Design review of a minibinder against a Bacillota rubrerythrin domain protein

The target is a rubrerythrin diiron-binding domain-containing protein from Bacillota, and the sequence used here may be a single domain of it. The site is a largely helical surface, with a hydrophobic strip bordered by polar and charged side chains.

Target sequence: MDTNNDPSTRLYRQVDKFVQKIEKAINGQYSAIQCYAKLANMAPTKKEKAKILEIRSDEVRHYQRFTQLYIHLTGKQPSLKKPEECPNTYVEGLKYALEDEQNTVDFYLDIMEKSMDPYIKEVFRRAAADEQNHAVWFLYFLVTNKG

Starting sequence of the 66-residue minibinder: DIEALRREAFEAVRATYPGEEQEEILRALGRMMRYRARMSRGRITPDILEDLRFLRMIVAEIRRQR

Structure prediction before any mutation:
Amino acid sequence: MDTNNDPSTRLYRQVDKFVQKIEKAINGQYSAIQCYAKLANMAPTKKEKAKILEIRSDEVRHYQRFTQLYIHLTGKQPSLKKPEECPNTYVEGLKYALEDEQNTVDFYLDIMEKSMDPYIKEVFRRAAADEQNHAVWFLYFLVTNKG
Amino acid sequence: DIEALRREAFEAVRATYPGEEQEEILRALGRMMRYRARMSRGRITPDILEDLRFLRMIVAEIRRQR
Repeated sequence: MDTNNDPSTRLYRQVDKFVQKIEKAINGQYSAIQCYAKLANMAPTKKEKAKILEIRSDEVRHYQRFTQLYIHLTGKQPSLKKPEECPNTYVEGLKYALEDEQNTVDFYLDIMEKSMDPYIKEVFRRAAADEQNHAVWFLYFLVTNKG
Repeated sequence: DIEALRREAFEAVRATYPGEEQEEILRALGRMMRYRARMSRGRITPDILEDLRFLRMIVAEIRRQR
């Protein structure tokens, strides 16, 4: 029997692909943590800075939760990659953050919808809702700084 | 009414921003509305209510800049 069609081999590949998505999510959150610290330092007002740092705190919590999930599933620490480059101006940083947040919402909703585990579904549903809230704030700051 | 808010937001953006900037903001708003449709299933949760209130704030700010 072809080993590629063996039920055990297919299940292993499915779990491995899911674990890779979790690792991608961890690295995405890790990059956001670094970028939003930089973005907060460029903010033109204390109010914007404070909100961006609050958003960054959410990213730290997501990073920690996904890392705990990864370790639970694999018994291993995730592999962290070099963070993505973060723009050097506030307006370009807001555009980058907005795009990244909305891509992340879609990514987390895909994970949620494809998971059969109620705990994993709720983890990613909550995370997607948080990322959507972040996107709304970044759009608001973007429009206030374009005017 | 959600559809009225969507129309108001898109009209405000088209009236306020030129070319590439307009496209960027319209794309972002469109994605936010699709998120709501994807999550709604006819329910209004606290998260969705907060999101809608914030979109109204964004529309108000855009109109102020005209």

In the starting design, the binder's second helix runs along the target from K95 and L98 to L109 and E113, and also reaches across to V136 and L139. Its third helix covers the target from V136 to the terminal G147. All structures and outcomes described here are computed predictions, plausible but not verified by measurement.

Looking at M32Y, the predicted binding verdict is neutral. M32, in the binder's second helix, rests on the target's A135, V136 and L139. Tyrosine keeps V136 but trades the other two for the more polar Q132. Elsewhere, binder A28 picks up target L139 and binder I44 reaches target M112 and R125, while binder F54 and I62 let go of target W137 and V143, respectively. The gains and losses may simply cancel, and the starting design remains the best design so far.

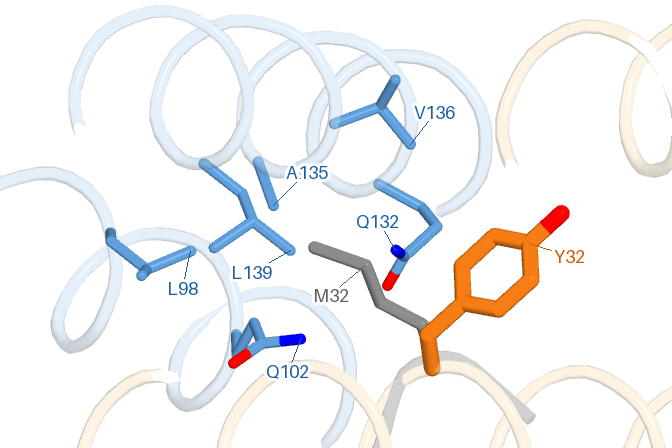
M32Y, with the old side chain in gray, the new one in orange, and target residues including Q132, A135, V136 and L139 in blue. Each close-up shows one of several predicted models, with close polar atoms joined by dashes; a bond that most other predictions lack is treated as absent in the text.

The E24Q/A28L variant is predicted to be a far weaker binder than the best design so far. Both positions lie in the second helix, where E24 forms a salt bridge with target K95, and A28 sits against target L98 with its backbone hydrogen-bonded to target Q102. The edited binder cannot be placed on the target with confidence, so there are no new contacts to read. Leucine may be too large for so close an approach, and glutamine removes a charge pair, but the blame cannot be assigned to either edit alone. Neither is kept.

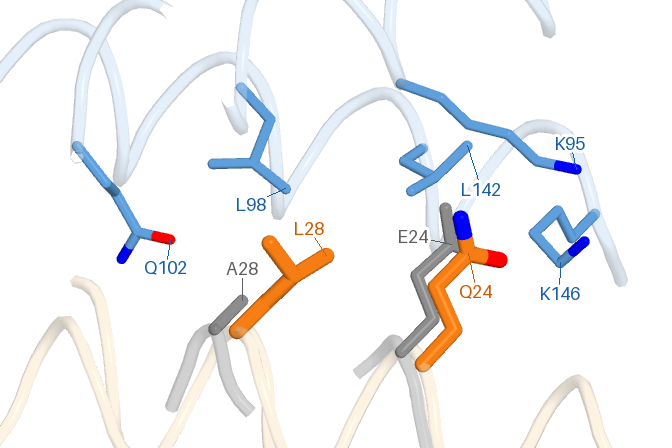
E24Q/A28L with target K95, L98, Q102, L142 and K146.

Next is the binder carrying Y35R, which falls far short of the best design so far in modelled binding. Y35, in the second helix, lies against the target's V105, L109 and Q132. Arginine still touches V105 and L109, and adds hydrogen bonds to target Q102 and Q132 and a salt bridge to target D106, while binder Q65 loses touch with target G147. The new polar bonds apparently do not make up for a broad, rigid ring over a hydrophobic patch, and tyrosine stays.

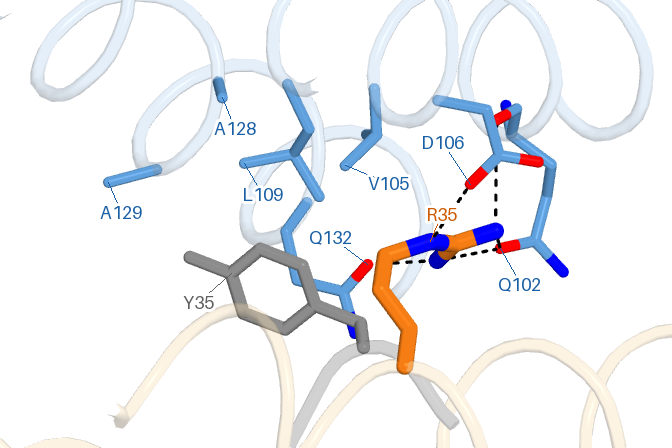
Y35R with target Q102, V105, D106, L109 and Q132.

For I62Y, the computed binding verdict is strongly unfavorable. I62, late in the third helix, meets target V143, whereas tyrosine only grazes target K146. Its neighbors suffer too: binder E61 leaves V143, and binder Q65 loses both its hydrogen bond to the V143 backbone and its contact with target G147. New contacts from binder A28 and I58 do not compensate. The large ring probably unsettles the fit at this end of the helix, and the edit is dropped.

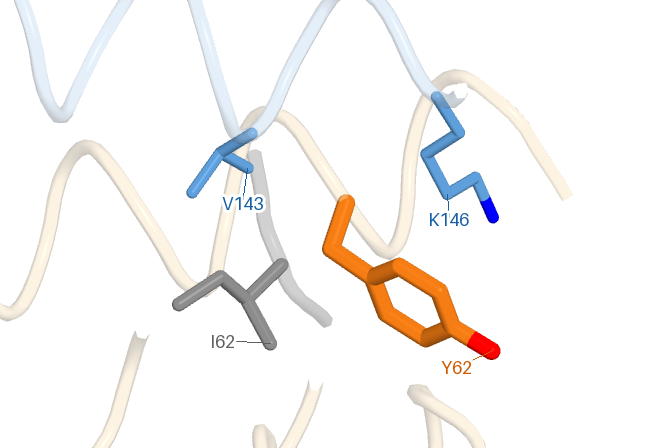
I62Y beside target V143 and K146.

The F54Y variant is expected to bind about as well as the best design so far. Either ring at this third-helix position lies on the target's V136 and W137, and with tyrosine binder M57 also reaches W137. The added hydroxyl finds no hydrogen-bond partner on the target, which may be why it makes little difference. The edit is not carried forward.

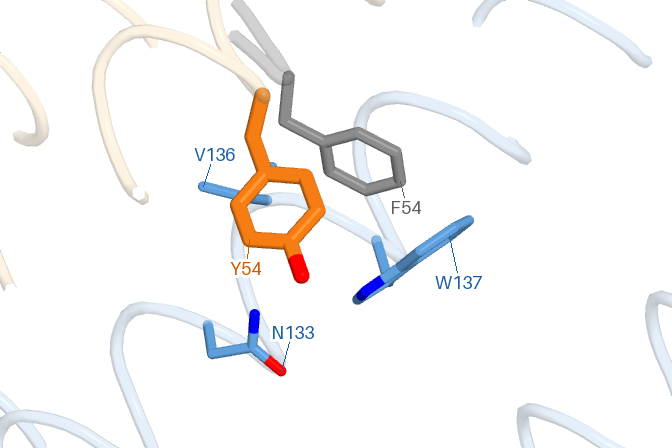
F54Y with target N133, V136 and W137.

With E21H, the binder underperforms the best design so far in predicted binding. E21, near the start of the second helix, lies against target K146 and forms a salt bridge with it. Histidine touches target L142 and G147 instead, and binder Q65 shifts from G147 to K146. A mostly neutral ring is likely a poor substitute for a carboxylate beside this lysine, so glutamate is retained.

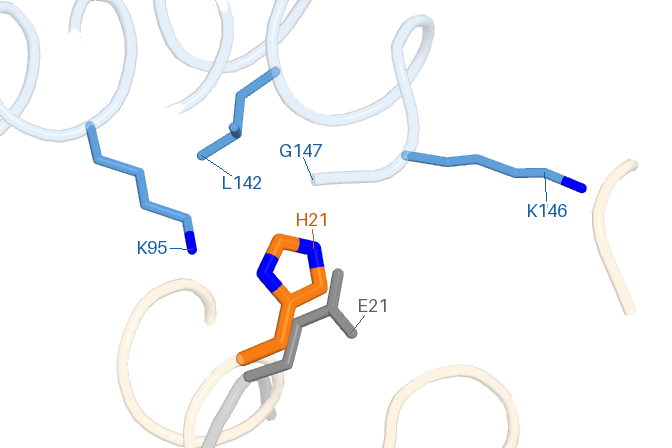
E21H with target K95, L142, K146 and G147.

Looking at A15G/M39L, the modelled binding verdict is neutral. Position 15, in the first helix, has no lasting contact with the target as either residue. M39, in the second helix, touches target L109, and leucine gives that up. Meanwhile binder A28 gains target L139, binder I44 gains target M112, and binder Q65 loses target G147. The methionine contact looks dispensable, at least in this pairing, and neither edit is kept.

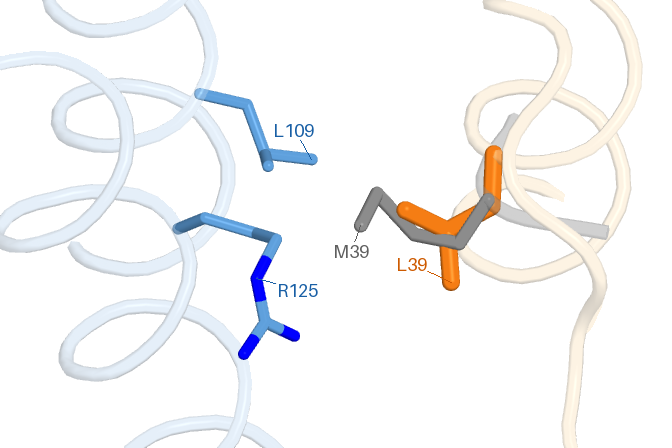
M39L with target L109 and R125.

The G19P variant is predicted to be a stronger binder than the best design so far. Position 19 lies at the start of the second helix, and neither residue makes steady contact with the target. Binder A28 gains target L139, and binder E21 loses its close packing against target K146, though not the salt bridge. These small shifts do not explain the result. Proline often suits the first turn of a helix, so it may steady a backbone that glycine leaves flexible. G19P is carried forward, and this becomes the best design so far.

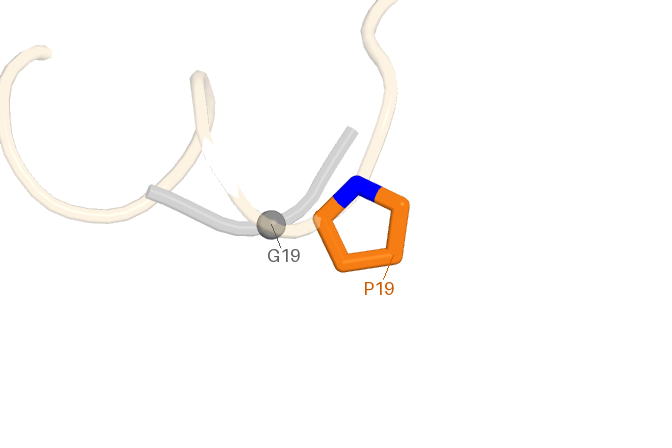
G19P, with no target residue near enough to be drawn.

Carrying R27I as well, the binder matches the best design so far in computed binding. R27, in the second helix, forms a salt bridge with target E99, while isoleucine has no consistent partner on the target. A charge pair that competes with water can be worth little, which may be the case here. Arginine stays.

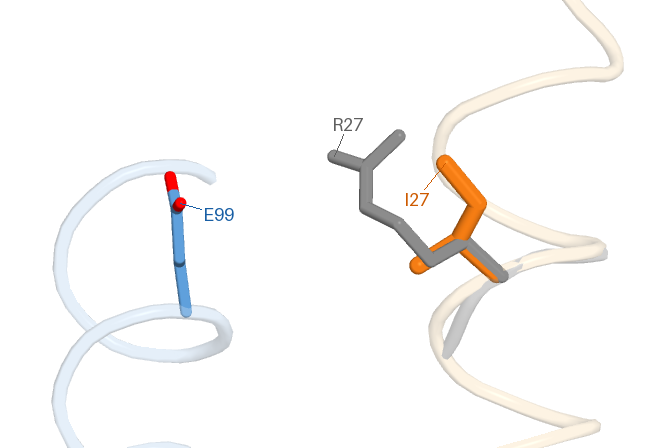
R27I beside target E99.

For R38G, the predicted binding verdict is unfavorable. R38, late in the second helix, lays its side chain on target L109 and pairs its charge with target E113. Glycine does neither, and binder M39 also comes off L109, although binder F54 gains target Y140. The lost packing and salt bridge probably account for the drop, and glycine may also loosen the helix. The edit is set aside.

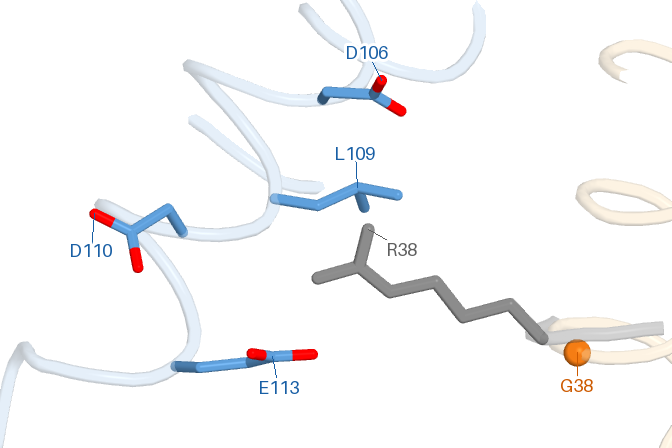
R38G with target D106, L109, D110 and E113.

The Q65L variant is expected to bind far more weakly than the best design so far. Q65, at the end of the third helix, hydrogen-bonds to the backbone of target V143 and touches target G147. Leucine cannot make that bond and only brushes V143. Binder Y17 takes up a hydrogen bond to the V143 backbone, binder I25 moves against V143, and binder E61 leaves it and gains target Y140. Since this rearrangement does not rescue the design, the glutamine amide seems to be an important anchor at the end of the target helix, and it is retained.

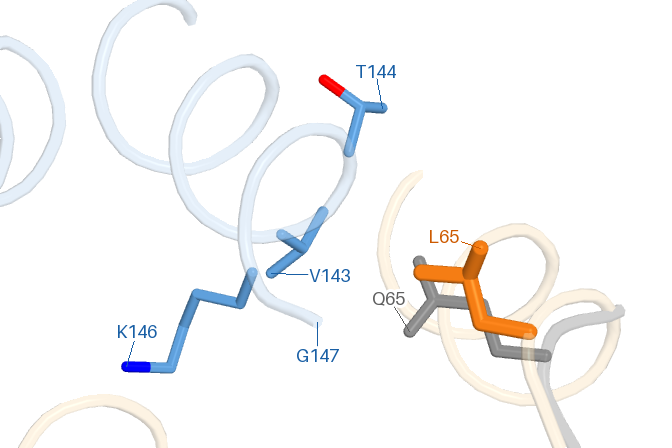
Q65L with target V143, T144, K146 and G147.

Next is the binder carrying R38E, which underperforms the best design so far in modelled binding. Glutamate keeps neither of arginine's contacts with target L109 and E113, and it brings a negative charge toward the target's acidic D106, D110 and E113. Binder M39 again leaves L109, binder E24 loses its salt bridge to target K95, and binder R31 no longer presses against target N103. Glutamate suits a helix much better than glycine, yet both fare worse than arginine, which points to the missing arginine contacts as the shared cause. R38 stays.

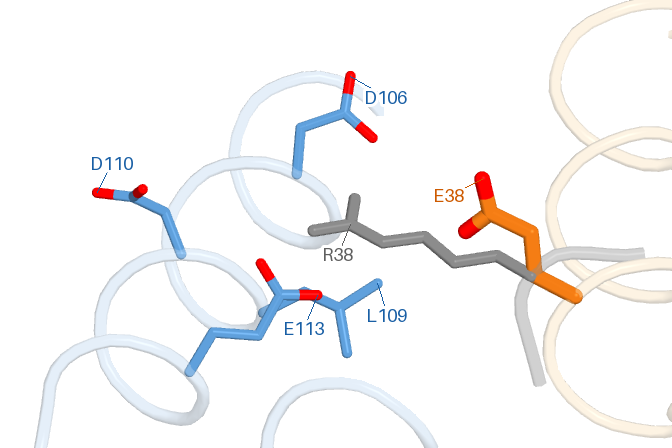
R38E with target D106, L109, D110 and E113.

Looking at L29V/D51Q, the computed binding verdict is favorable. In the second helix, L29 rests on target L139, which the shorter valine scarcely reaches, and binder M32 loses target A135 and L139. In the third helix, D51 only skims target Q132 and V136, whereas glutamine settles against both and hydrogen-bonds to Q132. The longer, neutral side chain is a plausible source of the gain, but no design separates the two edits. Both join G19P in the best design so far.

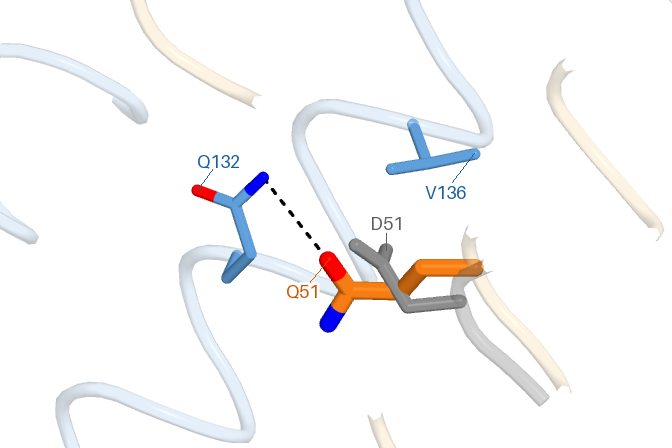
D51Q with target Q132 and V136.

The Y35R variant of this updated binder is predicted to be weaker than the best design so far. Arginine keeps all of tyrosine's partners on the target, V105, L109 and Q132, and again adds hydrogen bonds to Q102 and Q132 and a salt bridge to D106. Binder M32 gains target Q102, A135 and L139, but binder A28 loses L139 and binder R38 loses a salt bridge to target D110. The penalty is less severe than before, yet both backgrounds suggest that an aromatic face suits this patch better than a flexible, charged chain. Tyrosine is kept.

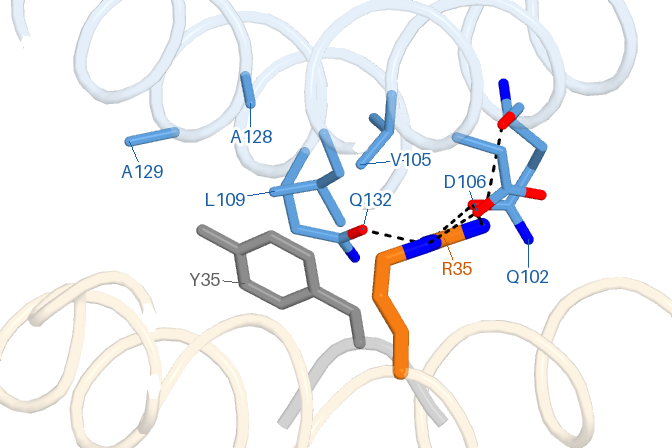
Y35R with target Q102, V105, D106, L109 and Q132.

With F54V, the binder outperforms the best design so far in predicted binding. F54 here touches the target's V136, W137 and Y140, and valine keeps the first two. Binder M32 regains target A135 and L139, and binder D47 forms a salt bridge with target R126. Given that tyrosine makes little difference at this position in the starting design, a ring of either kind may be bulkier than needed, and a compact hydrophobic residue may let the helices seat better. F54V is carried forward into the best design so far.

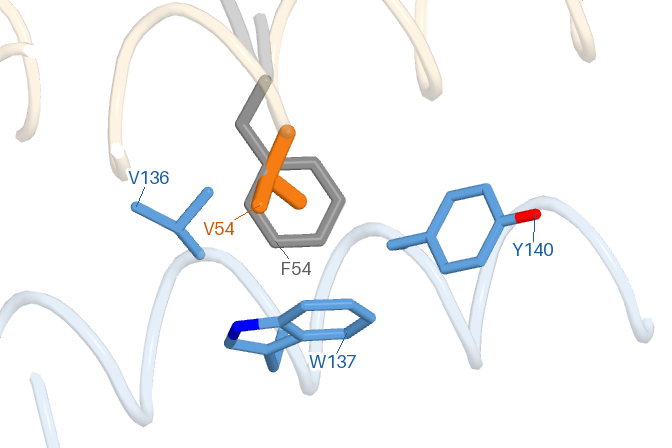
F54V with target V136, W137 and Y140.

For R31T, the modelled binding verdict is neutral. R31, in the middle of the second helix, forms salt bridges with target E99 and D106 and hydrogen bonds with target N103 and the Q102 backbone. Threonine merely rests against Q102. Binder Q51 gains target N133, while binder A28 loses its hydrogen bond to Q102 and binder M32 loses target A135. The contacts do not explain why so much can go at no clear cost, though these polar bonds may only just repay the loss of surrounding water. The edit is not kept.

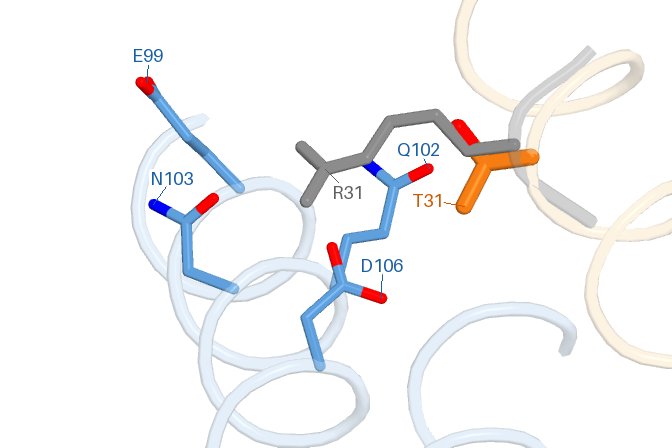
R31T with target E99, Q102, N103 and D106.

The best design overall is G19P/L29V/D51Q/F54V. It is predicted to bind far better than the starting design, and its interface is modelled with confidence.

Final sequence: DIEALRREAFEAVRATYPPEEQEEILRAVGRMMRYRARMSRGRITPDILEQLRVLRMIVAEIRRQR

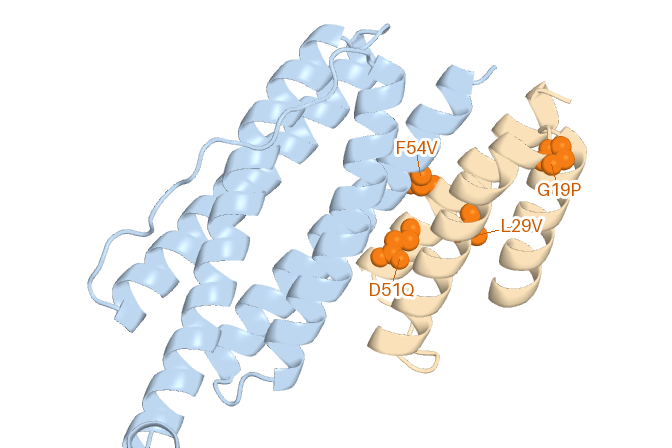
The whole final complex, with the target in pale blue, the binder in pale orange and the G19P/L29V/D51Q/F54V side chains as orange spheres.

The predictions favor a binder that covers the target's hydrophobic strip with side chains of fitting size. On the binder, that means aromatic Y35 over target V105 and L109, compact V54 against target V136 and W137, and aliphatic I62 on target V143, with M32, M57 and I58 covering the target between A135 and Y140. The polar anchors they favor are the Q65 amide at the backbone of target V143, acidic E21 beside target K146, and basic R38 by target L109 and E113. They also favor proline at binder position 19, away from the interface, and V29 with Q51 as a pair.

Binder positions 27, 31, 32 and 39 tolerate the replacements tried, without gain. The predictions argue against arginine at binder position 35, a bulky ring at 62, leucine in place of the amide at 65, removing the charge at 21, removing or reversing it at 38, and the E24Q/A28L combination. On this surface, good fit and a few well-placed polar bonds are expected to do more for binding than simply adding salt bridges and hydrogen bonds.